Scientist: The target is phosphoglycolate phosphatase from Thermodesulfobacteriota.

Target sequence: MNKIKLLVLDCDGVLFDSKQANTYFYNYILERVGRPPMSPEEIEFIHMHSVNECLAYLFRNMPDKLDLAKNIQKEVSYSLFFDYLVMEKGVKEFLSWAKNYLYIALCTNRTTSTYPLLSHFNLTDYFDYVMDASIVPKSNPRALLQILEHFKTSPKETLYVGDSKVDEALCKACKVSLVAFKNRALNADYYVESFDELKELLLSKFSLSKRS

Starting minibinder sequence: SAFKEKMQRNFSESLSILRSFDDDEFSNEEIIEHLTNFYDAERAEAIENGATDEQLAELDEVFQDIVDEVNS

The structures and binding effects are all computed rather than measured, so they may be mistaken.

The binder's His34, in helix 2, rests against target Pro141 and Ala173 and hydrogen-bonds to the Ala173 backbone. Is the p.His34Ala design a stronger binder?

Colleague: Yes, it is predicted to be stronger, and it becomes the parent for the next swap. Ala34 only grazes target Ala173, and contacts around target Arg142 rearrange. Histidine may crowd this spot, costing more than its hydrogen bond returns.

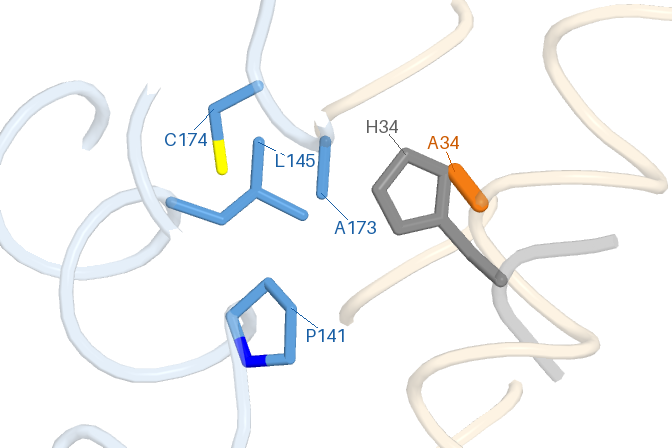
The p.His34Ala swap, with the old side chain gray, the new one orange, and target Pro141, Leu145, Ala173 and Cys174 blue. Dashes in these pictures mark polar contacts in a single prediction; the text counts only contacts that most of the models share.

Scientist: Binder Leu18, in helix 1, touches target Leu145. Any binding benefit from p.Leu18Gln?

Colleague: Yes, a predicted benefit, so this is the new parent. Gln18 still touches Leu145, but the binder shifts: its Glu13 forms a salt bridge with target Arg142, and its Ser14 hydrogen-bonds to target Asn140. The gain may come from that repositioning.

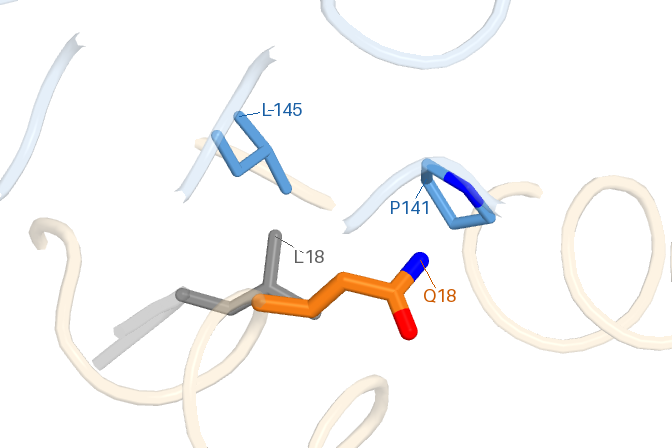
The p.Leu18Gln swap beside target Pro141 and Leu145.

Scientist: Phe21, in the binder's loop, lies against target Leu145, Leu148 and Pro155. Is p.Phe21Pro likely to hurt the interaction?

Colleague: Yes, it is predicted to hurt badly, so the parent stays. The binder docks differently, with Pro21 meeting target Asn22, Phe25, Tyr26 and Tyr78 and making a backbone hydrogen bond to target Gln73. Losing the aromatic ring probably removes an anchor from the original hydrophobic patch.

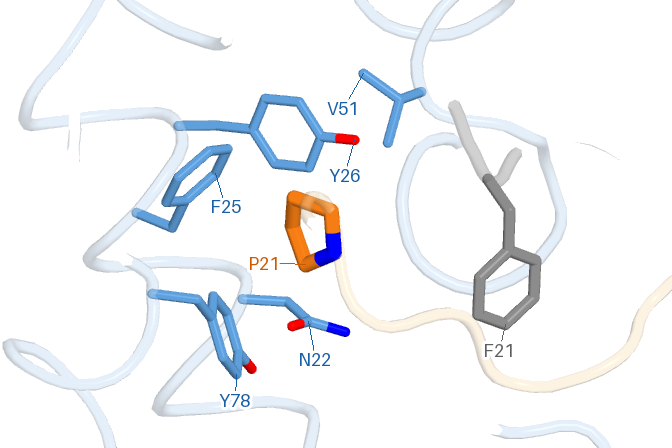
The p.Phe21Pro swap, old binder overlaid on the new pose, with target Asn22, Phe25, Tyr26, Val51 and Tyr78.

Scientist: The binder's own Phe26, also in the loop, contacts target Leu145, Cys174 and Lys175. Is p.Phe26Leu worse at binding than the parent?

Colleague: Yes, far worse in the prediction. The binder sits differently, with Leu26 against target Lys172. Leucine is hydrophobic too, but seems to lack the ring's reach and flat face.

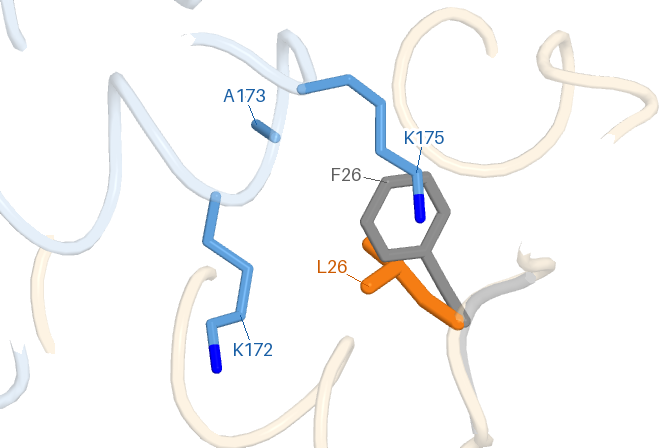
The p.Phe26Leu swap, old binder overlaid on the new pose, with target Lys172, Ala173 and Lys175.

Scientist: With valine replacing that same ring, is p.Phe26Val a stronger binder?

Colleague: No, it is expected to be much weaker. The binding arrangement changes, and Val26 hardly reaches target Lys175. A short, branched side chain probably cannot span the surface phenylalanine covers.

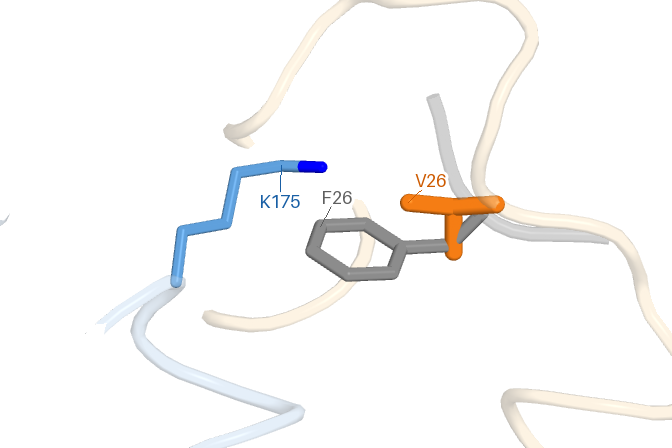
The p.Phe26Val swap, old binder overlaid on the new pose, with target Lys175.

Scientist: Binder Asn37, in helix 2, just brushes target Ser139. Any benefit from p.Asn37Met?

Colleague: Yes, a predicted benefit, and it joins the parent. Met37 lies across target Ser139, Pro141 and Ala169. Its longer, flexible, nonpolar side chain seems to cover enough surface to outweigh a lost salt bridge between binder Glu33 and target Lys172.

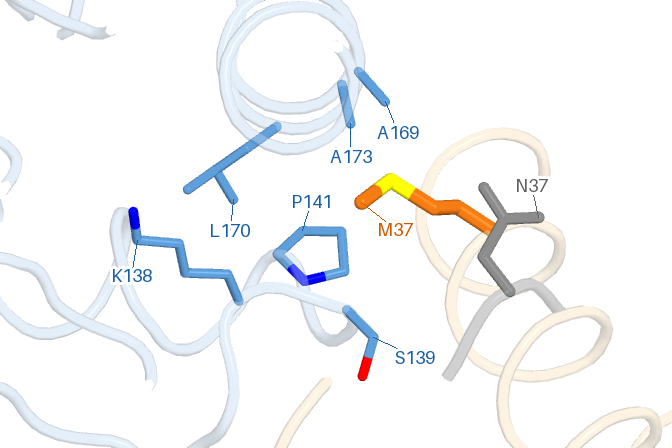
The p.Asn37Met swap among target Lys138, Ser139, Pro141, Ala169, Leu170 and Ala173.

Scientist: In this parent, binder Phe21 touches target Leu145 and Leu148. Is p.Phe21Gln likely to hurt the interaction?

Colleague: Yes, the predicted harm is large, so Phe21 stays. The binder has no reliable placement, leaving no contacts to interpret. A polar amide is presumably a poor partner for those leucines.

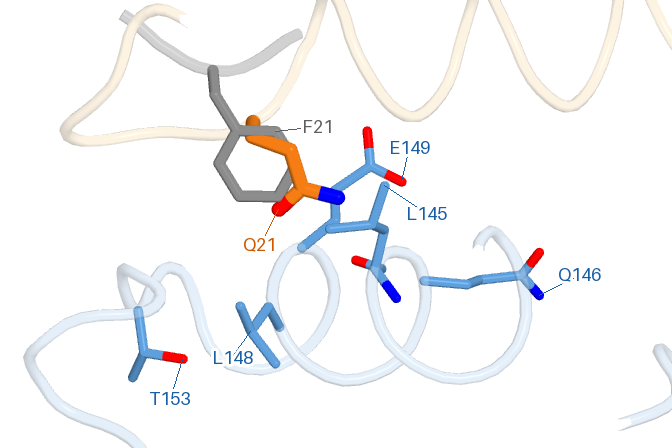
The p.Phe21Gln design overlaid on the earlier pose, with target Leu145, Gln146, Leu148, Glu149 and Thr153.

Scientist: Binder Phe26 still meets target Leu145, Cys174 and Lys175. Is p.Phe26Tyr worse at binding than the parent?

Colleague: Yes, it is computed to be far worse. Tyr26 keeps those contacts and adds a hydrogen bond to the Cys174 backbone, while binder Phe21 loses target Leu145. The hydroxyl may be awkward to accommodate, but the contacts don't explain so large a drop.

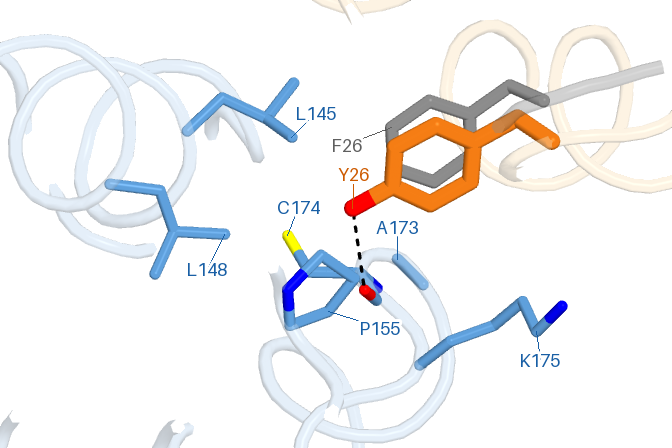
The p.Phe26Tyr swap with target Leu145, Leu148, Pro155, Ala173, Cys174 and Lys175.

Scientist: Binder Ala34 now sits against target Pro141. Is p.Ala34Arg a stronger binder?

Colleague: No, it is predicted to be much weaker, and Ala34 stays. No trustworthy docking emerges. Arginine is probably too bulky here, which fits alanine also doing better than histidine.

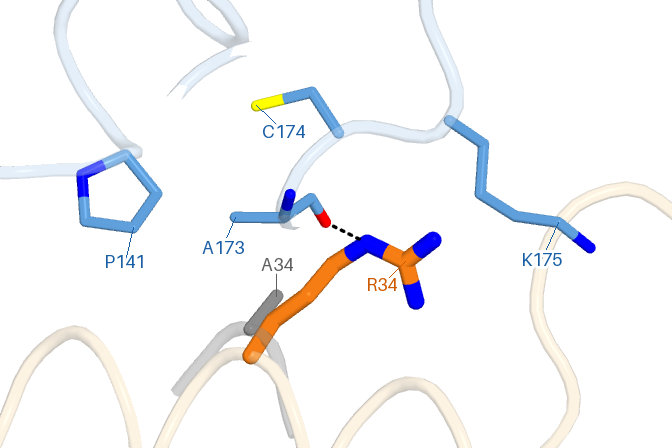
The p.Ala34Arg swap with target Pro141, Ala173, Cys174 and Lys175.

Scientist: Back to binder Phe26, against target Leu145, Cys174 and Lys175. With Met37 now in the binder, is p.Phe26Leu worse than the parent?

Colleague: Yes, again far worse as modelled. Leu26 has no lasting contact with the target, the binder shifts, and its Gln18 and Phe21 both leave target Leu145. Met37 apparently cannot compensate for the missing ring.

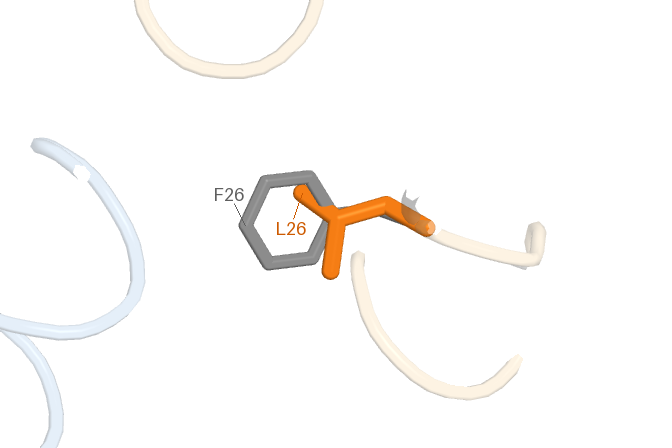
The p.Phe26Leu swap, old binder overlaid on the new pose, with no target residue near enough to draw.

Scientist: With histidine in place of that phenylalanine, is p.Phe26His a stronger binder?

Colleague: No, predicted binding is much weaker, so Phe26 stays. His26 touches target Lys175 and hydrogen-bonds to the backbone of target Ala173, but the binder slides and its Gln18 and Phe21 again lose target Leu145. A smaller, more polar ring seems unable to hold the loop in place.

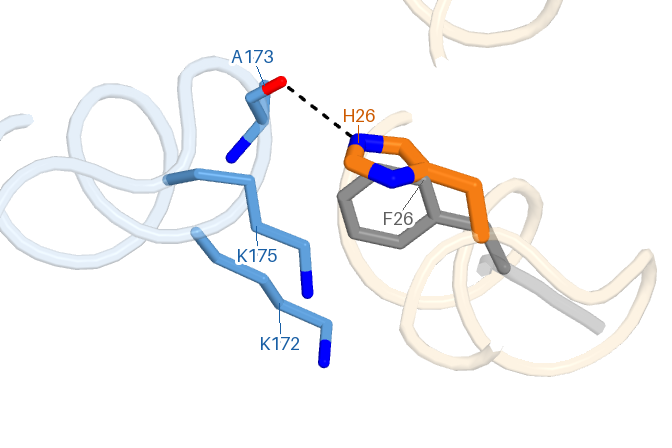
The p.Phe26His swap, old binder overlaid on the new pose, with target Lys172, Ala173 and Lys175.

Scientist: Binder Ile17, in helix 1, leans on target Arg142 and Leu145. Is p.Ile17Asn likely to hurt the interaction?

Colleague: Yes, severely by prediction, so the parent stands. Where the binder would sit is uncertain. Short, polar asparagine probably gives up the hydrophobic contact with Leu145.

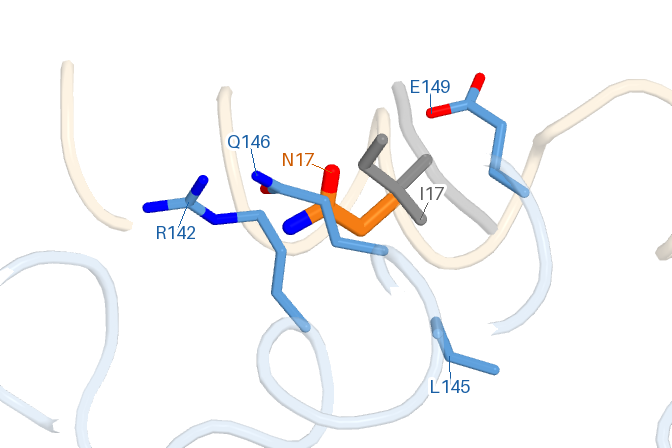
The p.Ile17Asn design overlaid on the earlier pose, with target Arg142, Leu145, Gln146 and Glu149.

Scientist: Binder Phe38, in helix 2, touches target Asn140. Is p.Phe38Glu a stronger binder?

Colleague: Yes, it is predicted to be stronger and becomes the parent. Glu38 keeps the Asn140 contact and forms a salt bridge with target Arg142, while binder Glu13 loses its own bridge to that arginine. An acid likely suits this polar, positively charged spot better than a hydrophobic ring.

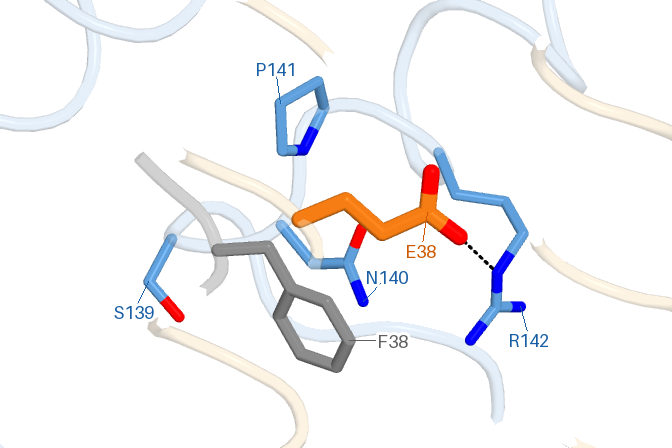
The p.Phe38Glu swap with target Ser139, Asn140, Pro141 and Arg142.

Scientist: Binder Glu30, in helix 2, lies against target Lys175 and forms a salt bridge with it. Any benefit from p.Glu30Gln?

Colleague: No predicted benefit and no harm, so the parent keeps Glu30. Gln30 still touches Lys175 and hydrogen-bonds to it, suggesting that a neutral polar partner does about as well as a charged one.

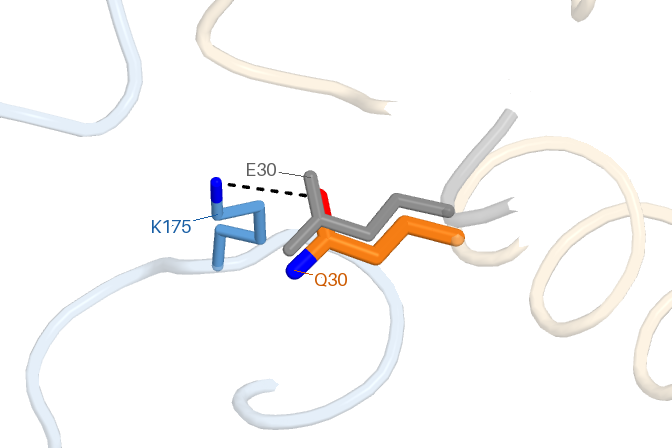
The p.Glu30Gln swap beside target Lys175.

Scientist: Binder Ile17 now contacts target Leu145 and Glu149. Is p.Ile17Phe likely to hurt the interaction?

Colleague: Yes, it is expected to hurt, and Ile17 stays. Phe17 keeps those contacts and reaches target Leu148, but binder Phe21 loses its hold on that leucine. The larger side chain may compete with its neighbour for the same patch.

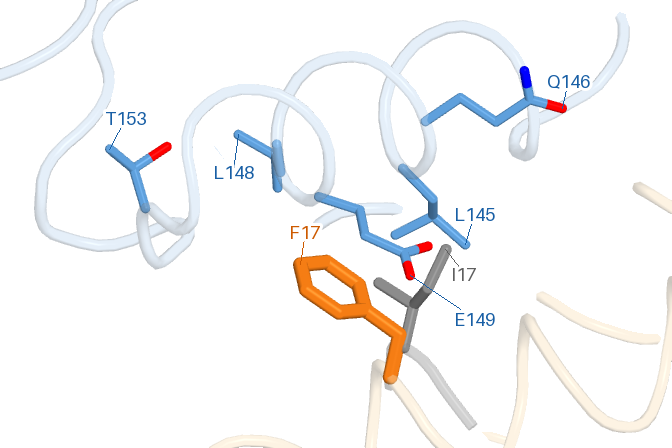
The p.Ile17Phe swap with target Leu145, Gln146, Leu148, Glu149 and Thr153.

Scientist: Returning to binder Glu30 and its bridge to target Lys175, is p.Glu30Pro worse at binding than the parent?

Colleague: Yes, it is predicted to be worse and isn't kept. Pro30 scarcely meets Lys175, and binder Phe26 loses target Cys174. Unlike glutamate or glutamine, proline offers the lysine no polar side chain, and it may also distort the helix.

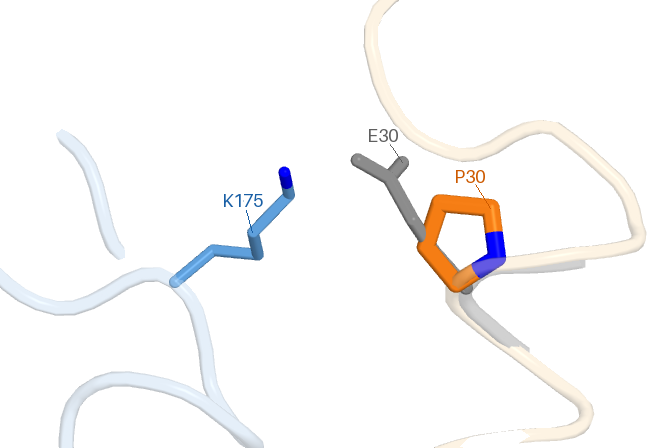
The p.Glu30Pro swap beside target Lys175.

Scientist: Which design is best overall?

Colleague: The one carrying p.Leu18Gln/p.His34Ala/p.Asn37Met/p.Phe38Glu. It is predicted to bind far better than the start, and its interface is modelled with confidence.

Final sequence: SAFKEKMQRNFSESLSIQRSFDDDEFSNEEIIEALTMEYDAERAEAIENGATDEQLAELDEVFQDIVDEVNS

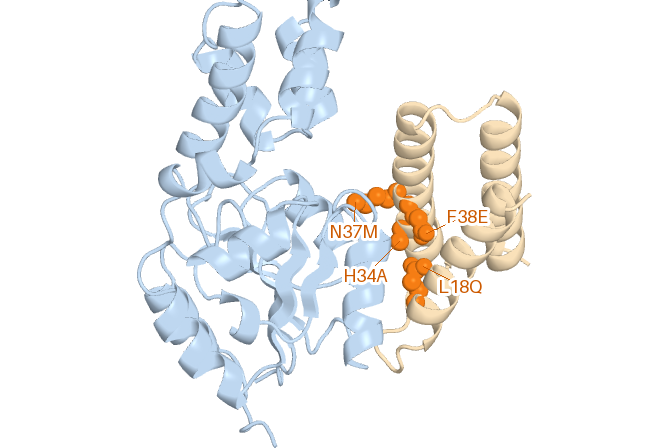
The final complex, target pale blue and binder pale orange, with side chains that differ from the start as orange spheres.

Scientist: What does this target want from a binder?

Colleague: The predictions favor a closely fitted hydrophobic centre: binder Ile17 on target Leu145, binder Phe21 on target Leu148 and Pro155, and binder Phe26 on target Cys174 and Lys175. Beside it, glutamine is preferred over leucine at binder position 18.

Along the binder's helix 2, they favor glutamate or glutamine at 30 for target Lys175, small alanine at 34 against target Ala173, methionine at 37 across target Ser139, Pro141 and Ala169, and glutamate at 38 for target Arg142. The final model also has salt bridges from binder Asp24 to target Lys156 and from binder Glu42 to target Arg142, though no swap tests them.

In the binder, the predictions argue against bulk at 34, proline at 30, asparagine or phenylalanine at 17, and giving up either loop phenylalanine. At 26, even tyrosine fares far worse despite its extra hydrogen bond.